# Mutating a nanobody against PTS sugar transporter subunit IIA

The target was PTS sugar transporter subunit IIA: MDLASIIDRERCCVLNEKSKTEIIIELANSLEDFSGPQLNGGPIDIEELKKELFYREQLMSTGLGLGLAVPHVRFSGVKSPIVIAGIQPAGISDYESLDGNPVNIVIMIIVGENQHKQHIRLLSMIASRLKDNDLKQALLSAKNGDEIYSLLAGGGQLND

The starting nanobody, numbered sequentially along its chain, was: QVQLQESGGGLVQAGGSLRLSCAASGRISDNYALGWFRQAPGTEREFVAAIVWSDGSTYYADSVKGRFTISIDKAKNTVYLQMNSLKPEDTAVYYCAAGNYVLGLFDFYYWGQGTQVTVSS

This is the structural model for those sequences.
């Protein structure tokens, strides 16, 4: 599995909102018109998705440190992973993270109910990719979703 | 599959102590964490403490830091919560939880039935 195979251009954006809550809503709302093969039945119930994302986030923040957060959920409306990437260059200061730094890079991950192994592997791949400071700096300088997509899709292999 | 059974709840006066136990059945792999959550009536379930199975690293909610201590006994597949200096605000059903720990993230999938802790003023 590589990130290029599960992310698409329309799911990469420069974020407009500045609070944690508004950012999670912004990213979830981007799936309102989603019609990809990852769906399990019909369109995504966006209100239910948001409720489950906020329930997961309320239990423990998904801010990993080093400017990265990974809001994520197991969701019955999906049967294969959906990844949404958002960059907030100004920083999201109310996104609690392990090192206390503002979050700039938000990777939202939605997986199916029975995808525990795939979920863990995807988290590990994303965190490994974003240890690369050159990639991180390039993402922070990206001006639109197309640039973000090109940066994330350009690397295909996990580095340890 | 992991099954969790809490014990040790009860009634205690403010300032007192209780120790909760949670016995886990099934295999607990190195990438697991165990934790405690609590829920008072009319509130959402809130995080209390977590411990990483492999290295024993601990994490606490600010409201309990310094008063509560989480620990594990790997030989007994058991996690403990030592609760000292208890306050009426600590009154809740306490739930044991287990799940994955990956790169600083805790994802709890298995939950116990809960044990009542009541702190009288």
């Amino acid at each position: 599995m590589d990130l290029a195979s599960i992310i698409d251009r329309e799911r990469c954006c420069v974020l407009n909102e500045k609070s944690k809550t508004e950012i999670i809503i912004e990213l979830a709302n981007s799936l309102e018109d989603f019609s990809g093969p990852q769906l399990n039945g019909g369109p995504i119930d966006i209100e239910e998705l948001k409720k489950e994302l906020f329930y997961r986030e309320q239990l423990m923040s998904t801010g990993l440190g080093l400017g990265l957060a990974v809001p994520h959920v197991r969701f019955s409306g999906v049967k294969s992973p959906i990844v949404i990437a958002g960059i907030q260059p100004a920083g999201i200061s109310d996104y609690e993270s392990l090192d206390g730094n503002p979050v700039n890079i938000v990777i939202m991950i939605i997986v199916g109910e029975n995808q525990h192994k795939q979920h863990i592997r995807l988290l590990s791949m994303i965190a490994s990719r974003l240890k690369d400071n050159d990639l991180k700096q390039a993402l922070l300088s990206a001006k639109n979703g197309d640039e973000i997509y090109s940066l994330l899709a350009g690397g295909g292999q996990l580095n340890d | 599959q992991v099954q969790l059974q809490e014990s040790g709840g009860g009634l205690v006066q403010a300032g007192g102590s209780l120790r909760l136990s949670c016995a886990a059945s099934g295999r607990i792999s190195d990438n697991y964490a165990l934790g405690w959550f609590r829920q008072a009536p009319g509130t959402e379930r809130e995080f209390v403490a977590a411990i990483v199975w492999s290295d024993g690293s601990t994490y606490y909610a600010d409201s309990v830091k310094g008063r509560f201590t989480i620990s594990i006994d790997k030989a007994k597949n058991t996690v403990y919560l030592q609760m000292n200096s208890l306050k009426p605000e600590d009154t809740a059903v306490y739930y044991c939880a287990a799940g994955n720990y990956v790169l600083g993230l805790f994802d709890f999938y298995y939950w116990g039935q809960g044990t009542q802790v009541t702190v009288s003023s």

All structures and effects on binding were computed, and none was tested by experiment.

## Trial 1: G104H, L105F and F106W

These mutations enlarged neighboring residues in the nanobody's CDR3 loop. G104 had grazed target L64 and L98, while L105 lay against T62, L64, V70, H72 and L123. F106 had contacted target M60 and formed a backbone hydrogen bond to R56.

Predicted affinity decreased sharply, leaving the starting design as the current lead. The variant had no reliable binding pose. Larger rings may have crowded the interface, but no single mutation could be blamed.

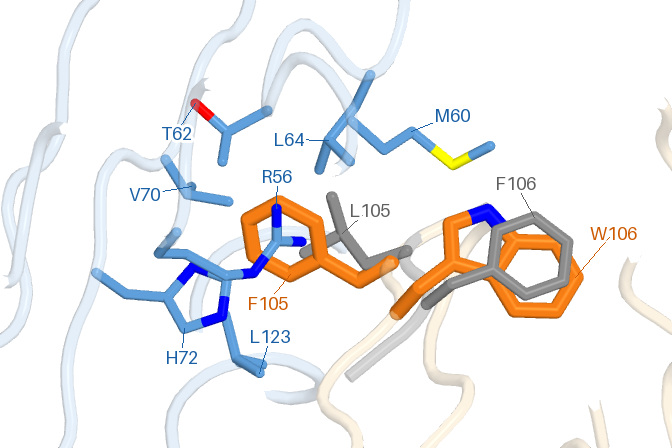
L105F and F106W, with old side chains in gray, new ones in orange, and target residues including R56, M60 and L64 in blue. Here and below, any dashes link polar atoms that lie close in one sampled model; a bond that most other predictions lack is treated as absent in the text.

## Trial 2: S29E and V102H

S29, in CDR1, had made no lasting contact with the target, whereas V102, in CDR3, rested on I120 of a target helix.

The pair came out ahead in the prediction and became the current lead. H102 kept the I120 contact, reached target L123 and hydrogen-bonded to S124, while E29 remained unengaged. Nearby, binder L103 shifted from S124 to L123, and L105 lost target V70. Histidine can both pack and hydrogen-bond, which plausibly suited this partly polar surface, although its effect was not separated from that of S29E.

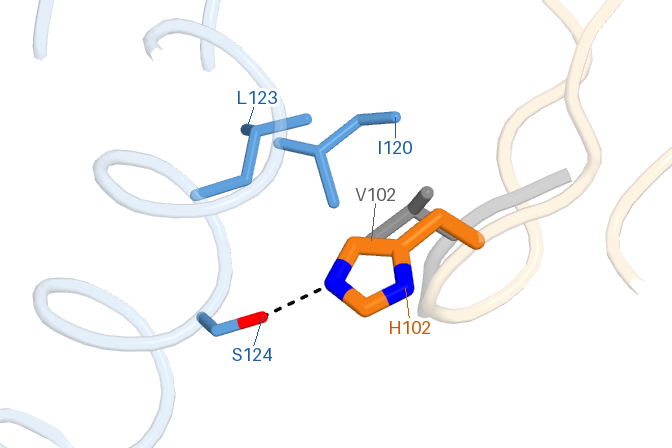
V102H beside target I120, L123 and S124.

## Trial 3: H102F and D107E

H102F replaced the ring that had bonded to target S124 with a nonpolar one. D107E lengthened a CDR3 acid that formed a salt bridge with target R56 and both touched and hydrogen-bonded to H72.

Together they were predicted to destabilize the complex greatly, and were discarded. F102 touched L123 and S124 but lacked the hydrogen bond and the I120 contact. E107 kept the aspartate's interactions, while binder L103 lost target L123 and L105 gained H72. The losses at position 102 offered one explanation, though the longer acid might also have strained the loop.

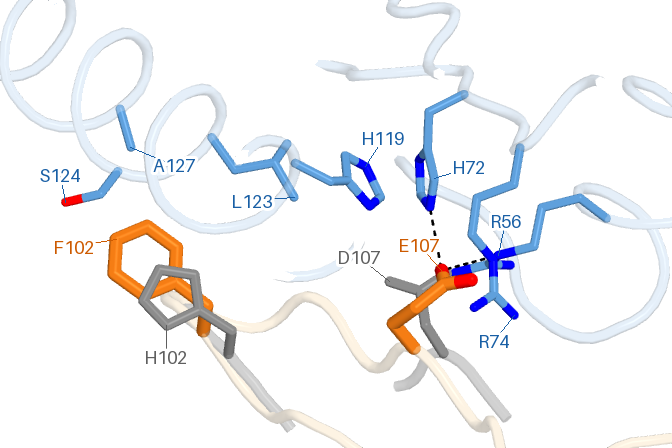
H102F and D107E with target R56, H72, L123 and S124.

## Trial 4: L103I and D107S

In CDR3, L103 had lain against target L123 and A127, and isoleucine moved its branch point toward the backbone. D107S removed the charge facing target R56.

This variant fell far behind the current lead in the prediction and could not be placed reliably. Loss of the salt bridge was a likely cause, but the altered shape at 103 could have contributed.

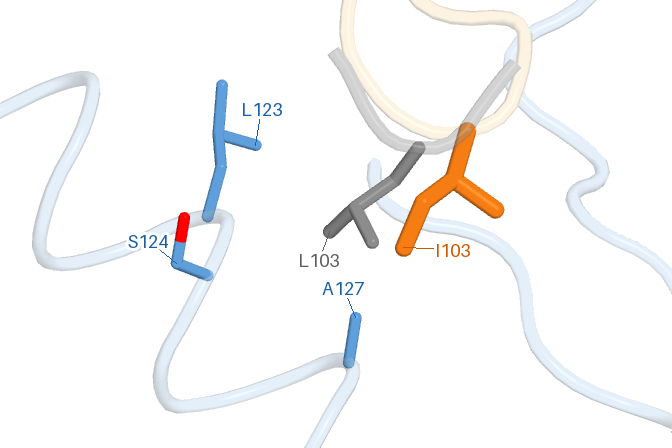
L103I near target L123, S124 and A127.

## Trial 5: F106W and D107G

F106W enlarged the ring on target M60, and D107G deleted the side chain that had engaged target R56 and H72.

The combination was expected to reduce affinity severely, and its binding geometry was uncertain. Glycine could supply none of the carboxylate's interactions and may also have loosened the loop.

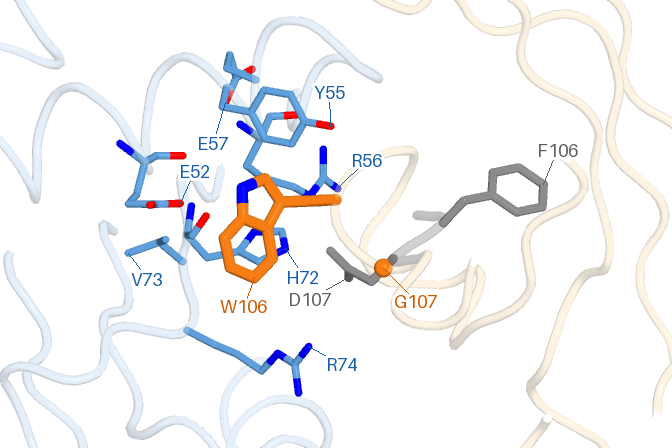
F106W and D107G laid onto the earlier design's pose, near target Y55, R56 and H72.

## Trial 6: G104P and Y109F

Proline replaced a flexible glycine that had only brushed target L98. Y109F removed the hydroxyl from a CDR3 ring lying against target R74 and H116.

Predicted affinity decreased, so the current lead stayed. P104 packed against target L64 and L98, and F109 kept the tyrosine's partners. However, binder H102 lost its hydrogen bond to S124, and L103 lost L123. Proline's rigid backbone may have bought local packing at its neighbors' expense, though a role for the missing hydroxyl was not excluded.

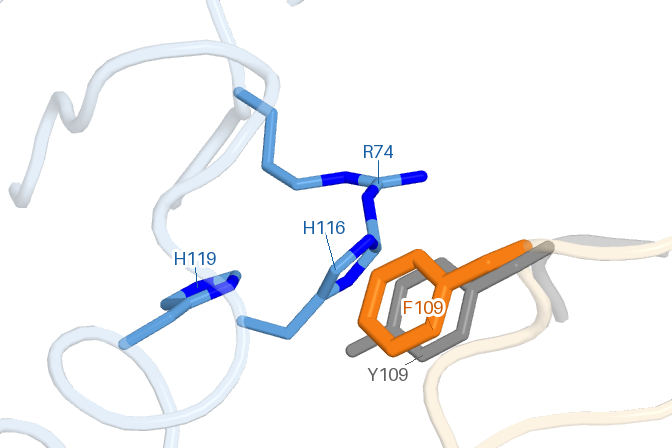
Y109F with target R74, H116 and H119.

## Trial 7: N100V and F106W

N100, in CDR3, had skimmed target H116 and I120. Its change to valine accompanied another test of tryptophan in place of F106, which sat on target M60.

The pair was predicted to be tolerated, with essentially unchanged affinity, and was not carried forward. V100 made no persistent contact, W106 preserved the M60 packing and backbone bond to R56, and binder L105 regained target V70. Tryptophan apparently fitted here, suggesting that its partner mutations drove the losses in trials 1 and 5.

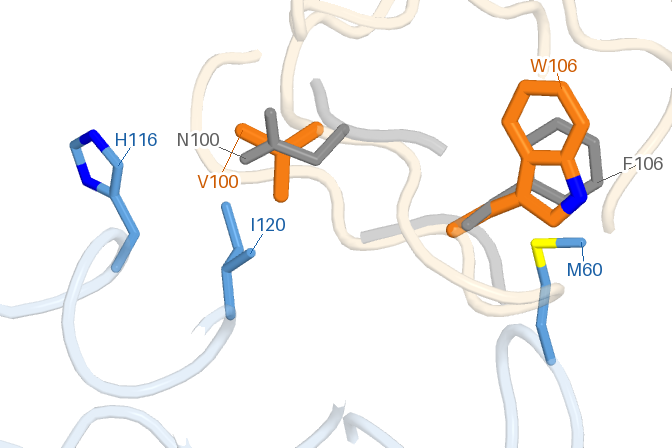
N100V and F106W with target M60, H116 and I120.

## Trial 8: L105Y and Y109R

L105 had nestled among target T62, L64 and L123, and Y109 had leaned on target R74 and H116.

Replacing them was predicted to be highly damaging, and no trustworthy pose emerged. Tyrosine may have been too bulky and polar for the leucine's site, while arginine would have brought positive charge close to R74.

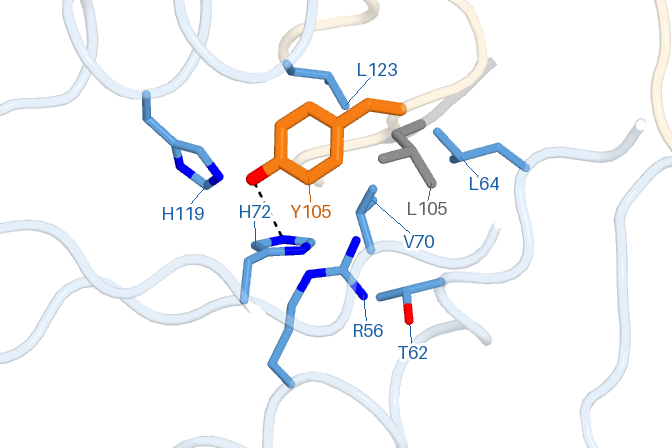
L105Y amid target T62, L64, V70 and L123.

## Trial 9: G104D and D107L

G104D added an acid where glycine had lightly touched target L98. D107L made the binder's partner for R56 and H72 nonpolar.

The prediction put this design far behind, without a dependable set of contacts. Leucine resembles aspartate in shape but cannot form a salt bridge, and an acid at 104 apparently did not compensate.

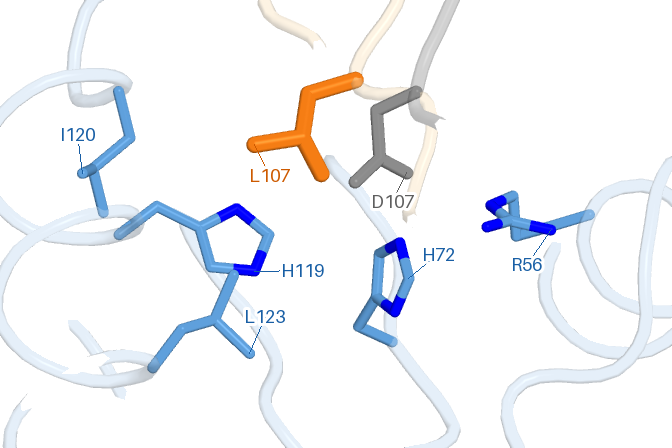
D107L facing target R56 and H72.

## Trial 10: L105Y and Y109H

Tyrosine again replaced the leucine contacting target T62, L64 and L123. This time histidine took the place of Y109, beside target R74 and H116.

Expected affinity dropped steeply, and the binding mode was unresolved. A mostly neutral ring at 109 brought no rescue, which cast suspicion on the shared L105Y, although both replacements for Y109 might have been harmful too.

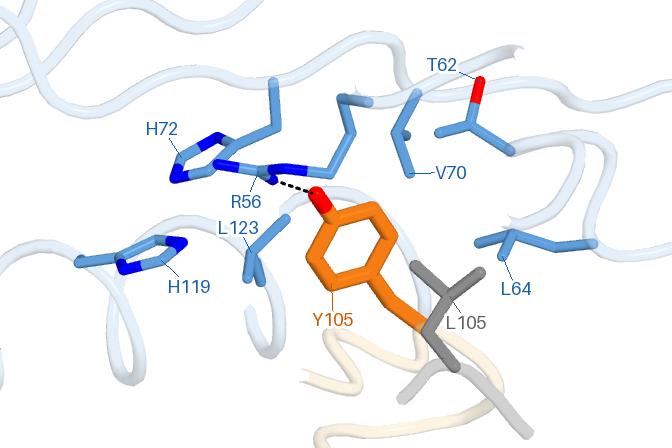
L105Y with target T62, L64, H72 and L123.

## Trial 11: D107Y and Y109R

D107Y exchanged the acid bonded to target R56 and H72 for a large ring. Y109R put a cation in place of the ring on target R74 and H116.

The mutations were predicted to destabilize the complex markedly. No convincing pose was available to inspect, but making the loop more positive near target arginines plausibly caused repulsion.

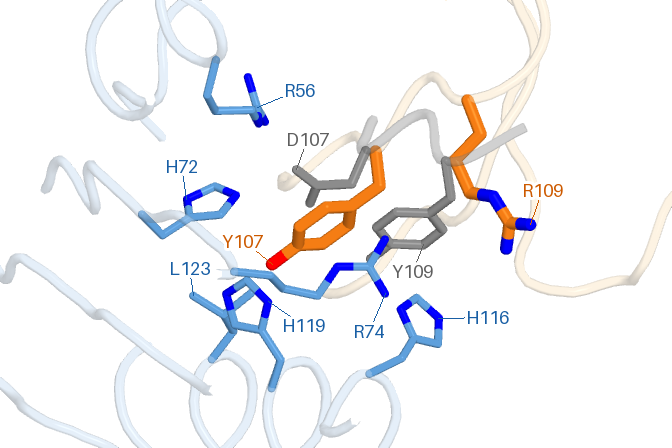
D107Y and Y109R near target R56, H72, R74 and H116.

## Trial 12: H102K and F106S

H102 had contacted target I120, L123 and S124, and F106 had covered target M60. They became a flexible lysine and a small serine.

A large decrease in predicted affinity followed, with no well-defined placement on the target. Serine probably left M60 poorly covered, and lysine may not have reproduced histidine's fit.

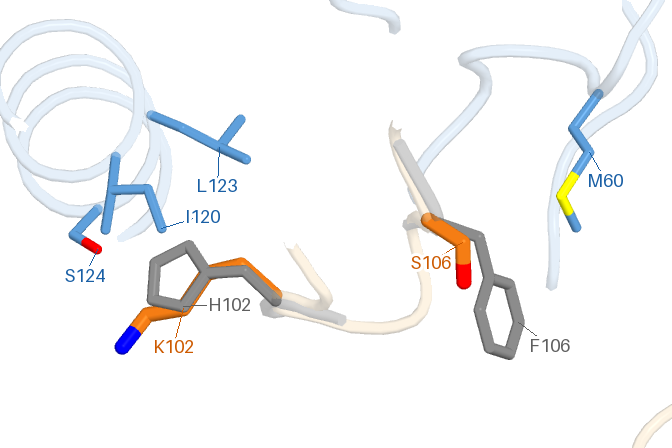
H102K and F106S with target M60, I120, L123 and S124.

## Trial 13: L105M, F106N and Y109W

These mutations altered the leucine against target T62, L64 and L123, the phenylalanine on M60, and the tyrosine on R74 and H116.

The variant came out far behind in the prediction, and its contacts could not be assigned. As in trial 12, a small polar residue at 106 may have sacrificed hydrophobic packing, but the other changes clouded that inference.

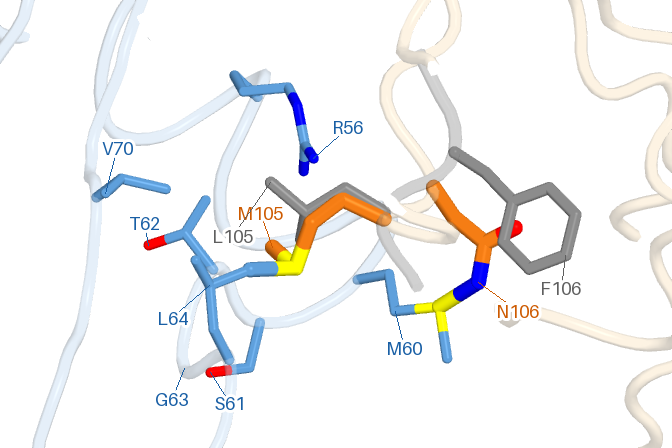
L105M and F106N near target R56, M60, T62 and L64.

## Trial 14: G104L and D107Q

G104L added bulk at a marginal contact with target L98. D107Q substituted a neutral amide for the acid paired with target R56 and H72.

This pair was expected to reduce affinity greatly and yielded no credible pose. Glutamine can still hydrogen-bond, so the result hinted that charge or length mattered at 107, though L104 might also have interfered.

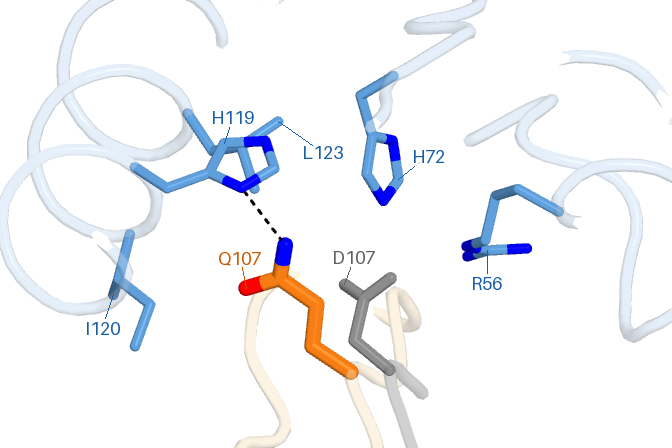
D107Q beside target R56 and H72.

## Trial 15: Y32N, L103E and G104Q

Y32, in CDR1, had no consistent target partner. L103 had touched target L123 and A127, and G104 had only just reached L98.

The combination was predicted to enhance affinity and became the current lead. E103 contacted L123, S124 and A127, Q104 settled against L98, and N32 stayed unengaged. The long polar side chains may have packed through their methylene groups while leaving their tips in water. Credit could not be divided among the mutations.

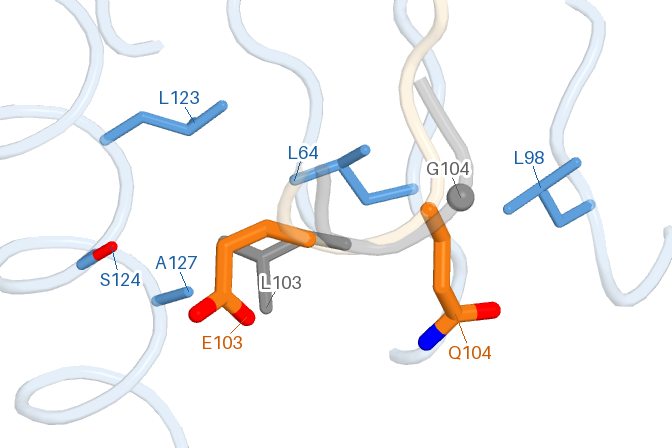
L103E and G104Q with target L64, L98, L123, S124 and A127.

## The final design

The best design carried S29E, Y32N, V102H, L103E and G104Q, and came out ahead of the start in the prediction, with moderate confidence in its modeled interface.

Its sequence was: QVQLQESGGGLVQAGGSLRLSCAASGRIEDNNALGWFRQAPGTEREFVAAIVWSDGSTYYADSVKGRFTISIDKAKNTVYLQMNSLKPEDTAVYYCAAGNYHEQLFDFYYWGQGTQVTVSS

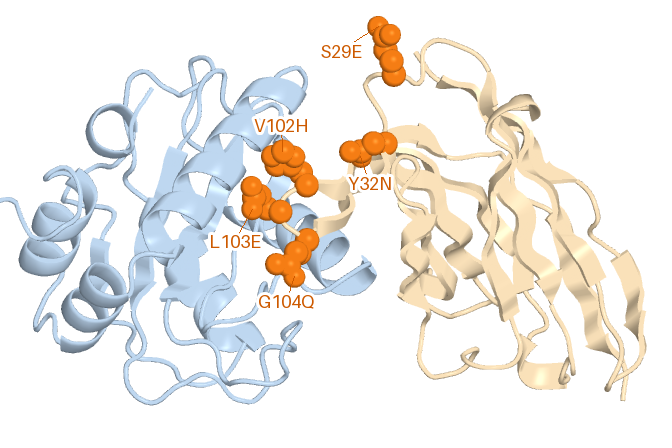
The final complex, with the target in pale blue, the binder in pale orange and the mutated side chains as orange spheres.

## What the predictions favored

CDR3 carried most of the modeled interface, supported by framework residues F37, E44, R45, F47 and W111 against target Q58, L59 and M60. The predictions favored keeping leucine at binder position 105 against T62, L64 and L123, an aromatic ring at 106 on M60, aspartate at 107 for R56 and H72, and tyrosine at 109 beside R74.

The predicted gains involved the preceding stretch of the loop, with histidine at 102 bonding to target S124, glutamate at 103 along the same helix, and glutamine at 104 against L98. Designs fared poorly with an aromatic at 105, a small polar residue at 106, any tested replacement for D107, arginine at 109 or proline at 104. Because mutations always came in groups, these preferences remained inferences, but they favored preserving the 105–107 core and using side chains able to both pack and hydrogen-bond beside it.